Client: The target is a nitrilase-related carbon-nitrogen hydrolase from Halobacteria: MRMRQVATCQFEPAVGDTDSNIASIEKFARDLPDAVEFTVFPELCVTGYDLDIVQTQQFSIPGSMTERLSEVAHATETDLVVGLPEADGDSVYNSLVYISKSGVEATYRKQKLWGDEADQFDAGTTPVTVETSIGTLDYCCVTT

The starting minibinder is: MRRYTPEELRELLDGFGVPYEIDEDGRVVVVDLPEDFSFDDPEFERDRRVLARLFSYAGVPFRVVD

A model of the two together, with the target as the first chain:
């Protein structure tokens, strides 16, 4: 009987140490059961949640960081939902990516910014959906 | 972003009756879904609500579509 599974992982990111954070993502993804379709990791987990570090650590999407994450998805045979700061021109977004072994499948930019986030990030303006093997995920603004 | 404790995660998941496993440190939760589960199927509204709550604690904005 085929089982479908989804996972979440709430590891504690090392602020500013992206290599350590990617290694943690890989470690947790590798230890998951084979039936896990995708795994959700914490907001901004690539850098850690620190609004000062975001000023110096930002990533193009797609780019070298999402390529590393896609290699992790390939090696662990699970899709990854990962948060990271996104640079696009002069704008910086608090972005959430759905990553498969084929690359970035969708990018959601946080629309409702809280407190000091509005000083560091631009707000996204578009809700995003991603098609998964178990249906459509609808990324939208997190309320209250 | 507030992280659930292992006890809070167990209470959430037990309350919905969804089969799950949680690691020793409470960092990884694996949720079992029905074989025919789909986010698009209204029959699985309870399972979707569990997942939406669980994803929100990871900071992922997931909305259950009406």

Consultant: Every structure and binding effect here is predicted by computation rather than measured.

Client: Binder R27 and V29 pair backbones with target Q10 and T8, and binder V60 touches target V40 and L96. How would R27P, V29I and V60I change engagement?

Consultant: They weaken predicted engagement. Those contacts survive and the proline adds target F11, but binder R3 loses its salt bridge to target E12. Proline may constrain the loop awkwardly.

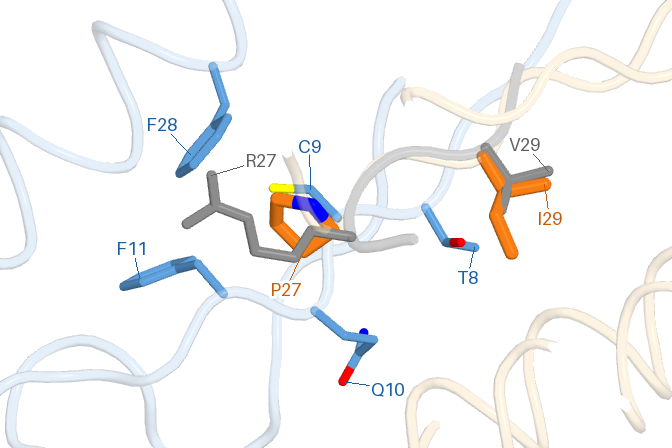
R27P and V29I near target T8, Q10 and F28, with old side chains gray, new ones orange and target residues blue. These views use one predicted model apiece and draw its polar contacts as dashes; the description keeps to bonds found in a majority of the models.

Client: Binder F39 rests against target F38, I134, G135 and L137, and P61 against target V142; binder E43 has no steady partner. Does V29I, F39L, E43R and P61R together gain or lose affinity?

Consultant: Neither; predicted affinity is about the same, so the incumbent stays. Leucine gives up only target F38, suggesting a smaller hydrophobe suffices. Binder R61 pairs backbones with target C140.

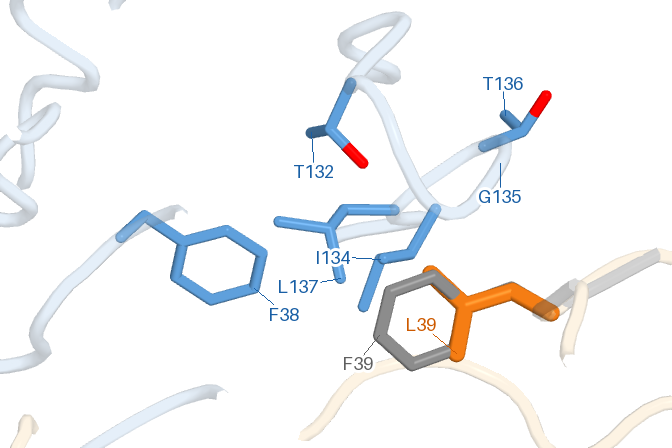
F39L beside target F38, I134 and L137.

Client: Binder M1 grazes target E43, R3 bonds to target Q10 and E12, and L33 touches target R4 and V6. Do M1Q, R3L and L33Q strengthen binding?

Consultant: No, predicted binding gets far weaker, with no reliable placement. Removing a charge partner and making a hydrophobic strand contact polar could both contribute.

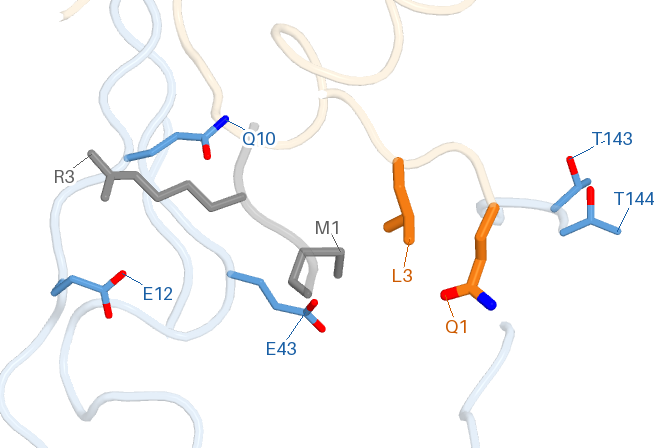
R3L and M1Q, overlaid on the earlier pose, near target Q10, E12 and E43.

Client: Along the binder's pairing strand, V28 touches target C9 and F28, and V30 touches target Q5 and P33. How would V28Y, V29K, V30I and L33W change engagement?

Consultant: They sharply weaken modelled engagement, and no trustworthy complex emerges. The larger side chains may crowd the paired strands.

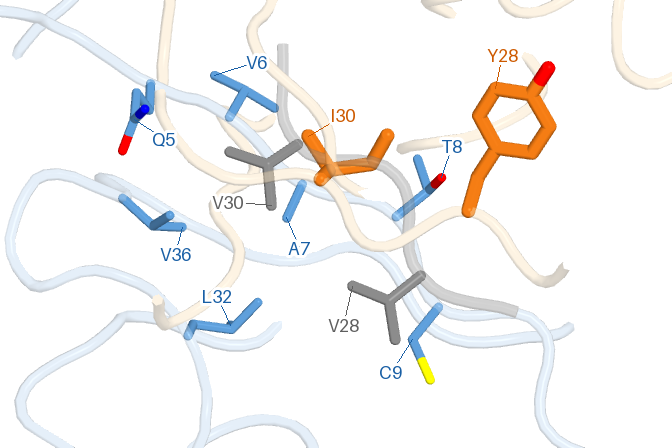
V28Y and V30I, overlaid on the earlier pose, near target Q5, C9 and L32.

Client: Binder F37 contacts target R4 and I134, while F55, on a binder helix, meets target T8, F38 and V40. Does the R27T, F37W, F55V variant gain or lose affinity?

Consultant: It loses predicted affinity. Threonine keeps the backbone bond, but tryptophan only skims its partners, and valine holds just target V40. It is probably too short to cover that patch of sheet.

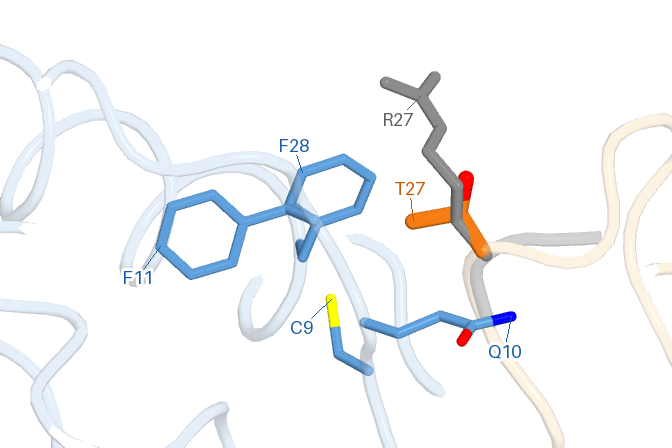
R27T beside target Q10, F11 and F28.

Client: Binder F44 has no steady partner, and A58 lightly brushes the region around target P42. Do F39L, F44Y, A58S and P61R strengthen binding?

Consultant: No, computed binding stays about the same. Leucine again holds target I134 and L137, and arginine lies against target C140 and V142. Tyrosine and serine engage little, which may explain their tolerance.

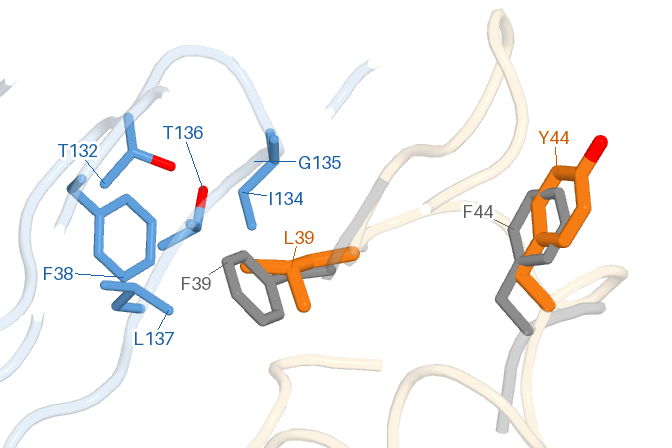
F39L and F44Y, with target F38, I134 and L137.

Client: Binder Y4 grazes target Q10, D40 hydrogen-bonds to target T136, and F62 touches target L137. How would Y4Q, D40G, F55N and F62L change engagement?

Consultant: They weaken predicted engagement. Leucine adds target Y139, but glutamine and glycine make no lasting contact, and asparagine hardly reaches target T8 and V40. A small polar group likely suits that mostly hydrophobic patch poorly.

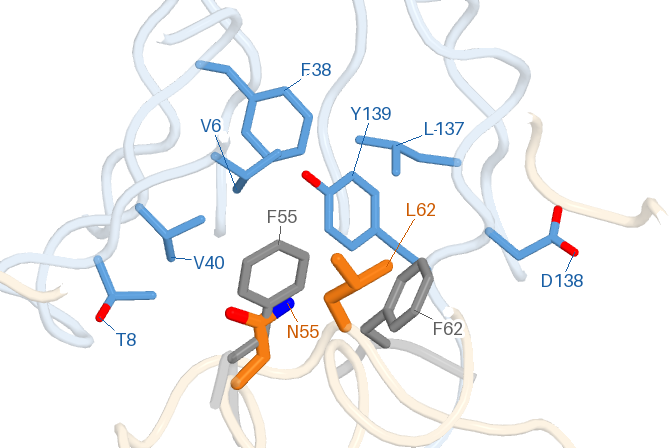
F62L and F55N near target T8, V40, L137 and Y139.

Client: Binder V30 sits by target Q5 and P33, and F39 by target F38 and I134. Is affinity gained or lost with V30Y and F39M?

Consultant: Much predicted affinity is lost. Tyrosine reaches target A7, L32 and V36, methionine misses target F38, and binder L33 leaves target V6. Since leucine at 39 also misses F38 without evident cost, the bulky tyrosine is the likelier cause.

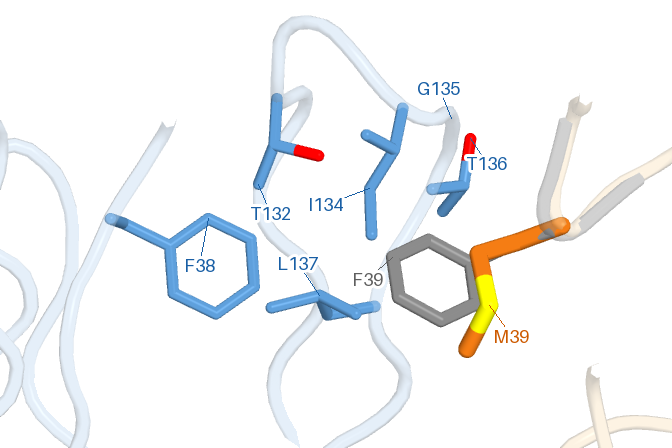
F39M beside target F38, I134 and L137.

Client: Binder F37 leans on target I134, and F55 on the target's sheet. Do F37W and F55S strengthen binding?

Consultant: No, expected binding gets far weaker, with no dependable pose. Serine probably leaves the sheet patch uncovered, though F37W may share the blame.

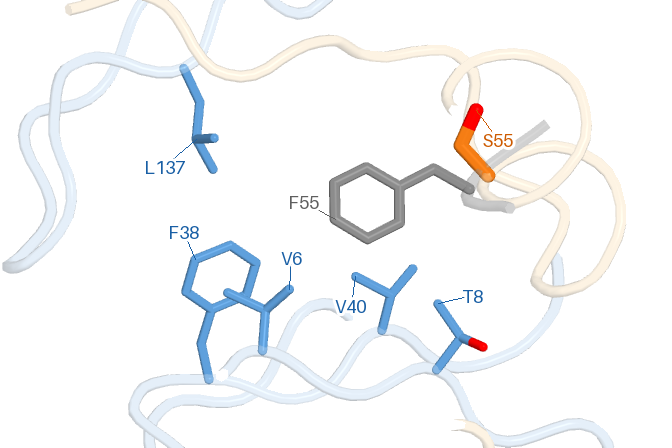
F55S near target T8, F38 and V40.

Client: With binder F55 on that same patch and A58 only skimming the target, how would F55W and A58V change engagement?

Consultant: They strengthen predicted engagement, and both enter the incumbent. Tryptophan keeps phenylalanine's partners, adds target L137 and hydrogen-bonds to target T8. Valine meets target T8, Q10 and P42 and pairs backbones with E43. Either may help by filling spare room.

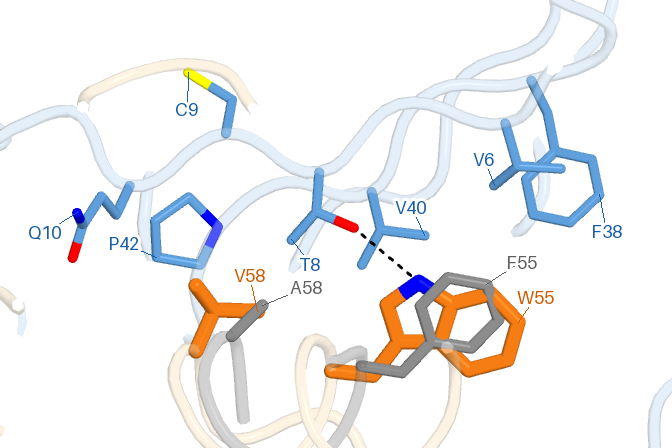
F55W and A58V near target T8, Q10, F38 and P42.

Client: Binder V28 and V29 lie along target C9 and T8, D40 now only grazes target T136, and W55 covers the sheet. Does the V28M, V29Y, D40Q, W55T variant gain or lose affinity?

Consultant: It loses heavily in the predictions. Methionine adds target L32 and T39, tyrosine leans on target T8 and glutamine bonds to target T136, but threonine retains only target V40. The additions apparently cannot replace the large ring.

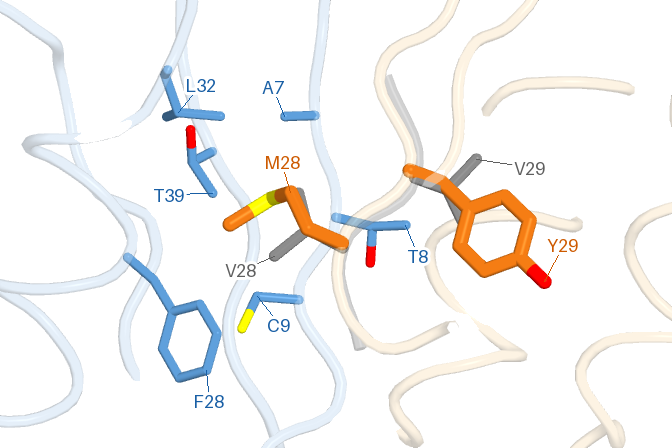
V28M and V29Y near target T8, C9, F28 and L32.

Client: Binder R27 contacts target Q10 and F28, D32 contacts target M3 and Q5, and Y57 has no steady partner. Do R27S, D32T and Y57L strengthen binding?

Consultant: Yes, predicted binding strengthens, and all three carry forward. Serine preserves arginine's contacts, and binder R3 gains a hydrogen bond to target Q10. Threonine keeps the hydrogen bond to target Q5 and also nestles against it, perhaps through its methyl group.

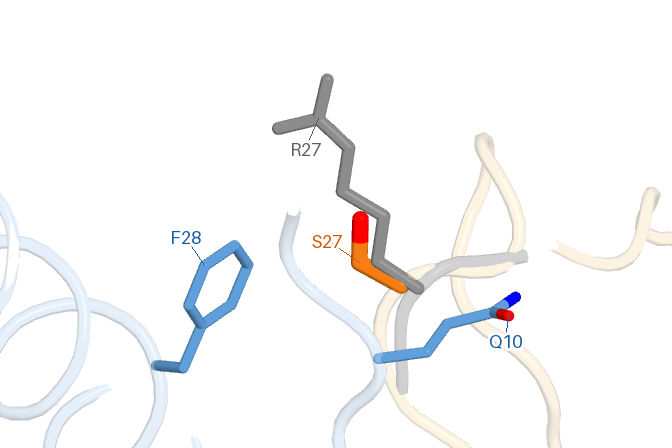
R27S beside target Q10 and F28.

Client: Binder Y4's backbone bonds to target Q10, P34 brushes target R4, and W55 spans the sheet. How would Y4Q, P34D and W55I change engagement?

Consultant: They greatly weaken modelled engagement. The first two positions keep their contacts, whereas isoleucine touches only target V40. Hydrophobicity without reach seems insufficient at 55.

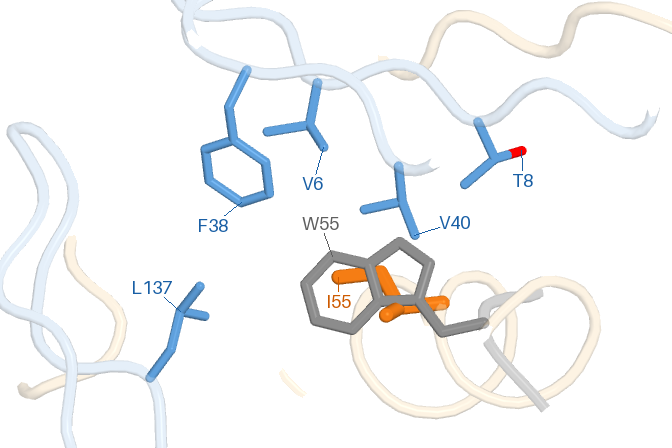
W55I near target T8, F38, V40 and L137.

Client: Binder V31 and L51 contact target V6, E35 contacts target M1 and R4, and V60 touches target V40 and L96. Is affinity gained or lost with V31I, E35D, L51F and V60I?

Consultant: Neither; computed affinity is roughly conserved, and the incumbent stays. Most contacts persist, plausibly because each edit preserves chemical character. Binder I60 adds target E43, while W55 loses target L137.

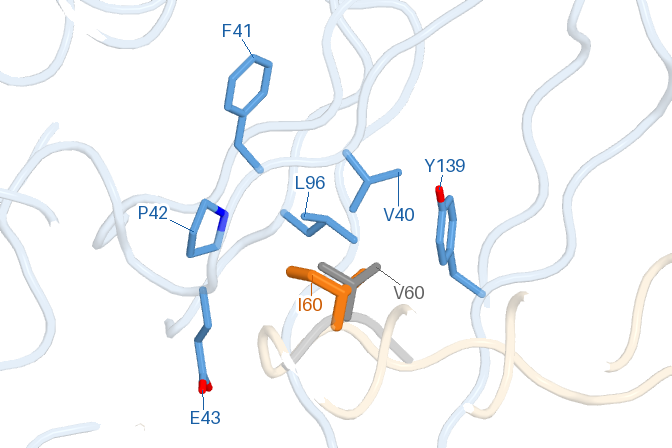
V60I beside target V40, E43 and L96.

Client: Binder T32 touches target M3 and Q5, and P61 now touches target Y108. Do T32D and P61R strengthen binding?

Consultant: No, predicted binding stays about the same, and neither is kept. Aspartate retains only the hydrogen bond to target Q5, and arginine skims the loop around target V142. Threonine's packing therefore seems unlikely to explain the earlier gain alone.

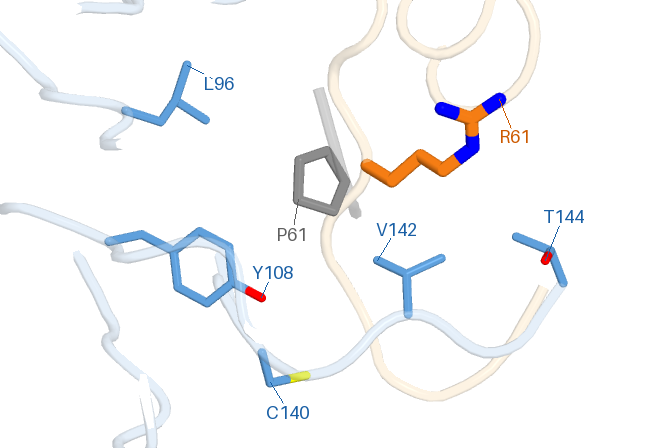
P61R near target Y108, C140 and V142.

Client: Binder V31 and L33 pair backbones with target V6 and R4, while F39 and F62 both touch target L137. How would V31F, L33H, F39N and F62K change engagement?

Consultant: They severely weaken predicted engagement, leaving the placement uncertain. Making several hydrophobic contacts polar while enlarging a strand residue is a plausible cause.

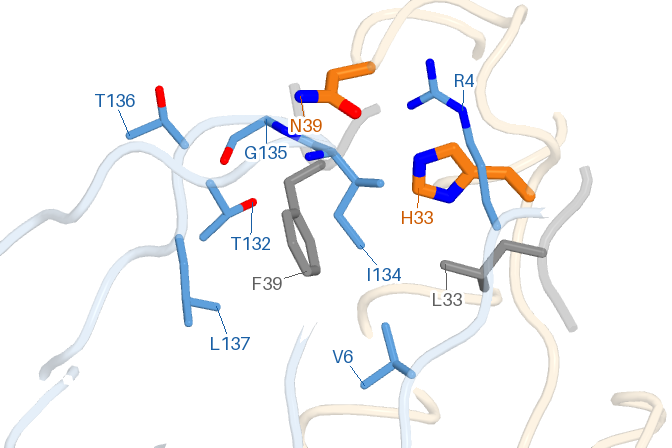
F39N and L33H, overlaid on the earlier pose, near target R4, V6 and I134.

Client: Binder D23 grazes target F28, and F62 touches target L137; binder E43 and E45 lack steady partners. Does the D23S, E43R, E45P, F62V variant gain or lose affinity?

Consultant: It gains predicted affinity and becomes the incumbent. Valine shifts to target Y139, while the other new residues make no lasting contact. Binder L33 and D40 regain target V6 and T136, but F39 loses some packing. The contacts don't clearly explain the gain.

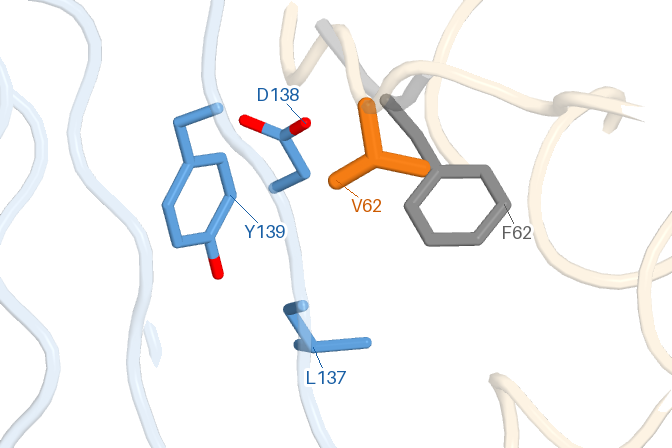
F62V beside target L137, D138 and Y139.

Client: Binder V30 touches target Q5, the E35 and F37 backbones bond to target R4, and P61 touches target V142. Do V30S, E35D, F37Q and P61M strengthen binding?

Consultant: No, expected binding gets far weaker. Serine moves to target A7 and methionine keeps target V142, but both bonds to R4 disappear. Glutamine disengages and binder F39 loses target I134 and L137, suggesting that F37 helps seat this loop.

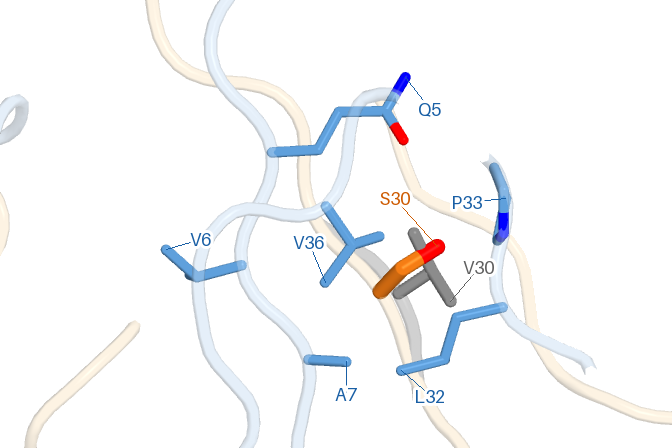
V30S near target Q5, A7 and P33.

Client: Which design comes out best overall?

Consultant: The one carrying D23S, R27S, D32T, E43R, E45P, F55W, Y57L, A58V and F62V. It has a confidently modelled interface and is predicted to bind far better than the start: MRRYTPEELRELLDGFGVPYEISEDGSVVVVTLPEDFSFDDPRFPRDRRVLARLWSLVGVPVRVVD

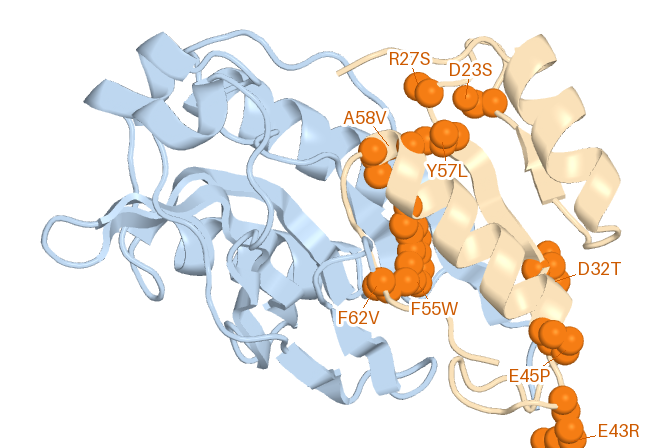
The final complex, with the target pale blue, the binder pale orange and side chains differing from the start as orange spheres.

Client: What does this target want from a binder?

Consultant: The predictions favor backbone pairing from binder 27, 29, 31 and 33 to target Q10, T8, V6 and R4, with compact valines at binder 28 and 30 and leucine at 33. They favor a large aromatic at binder 55 over target T8, F38 and V40, best as tryptophan alongside valine at 58. Near target I134 and L137, they favor phenylalanine at binder 37 and phenylalanine or leucine at 39. Binder 32 and 61 appear more forgiving.

Because the edits come in groups, individual effects remain inferences. Still, the predictions argue against shrinking binder 55, crowding the strand with aromatics, or putting polar side chains at 33, 37 and 39.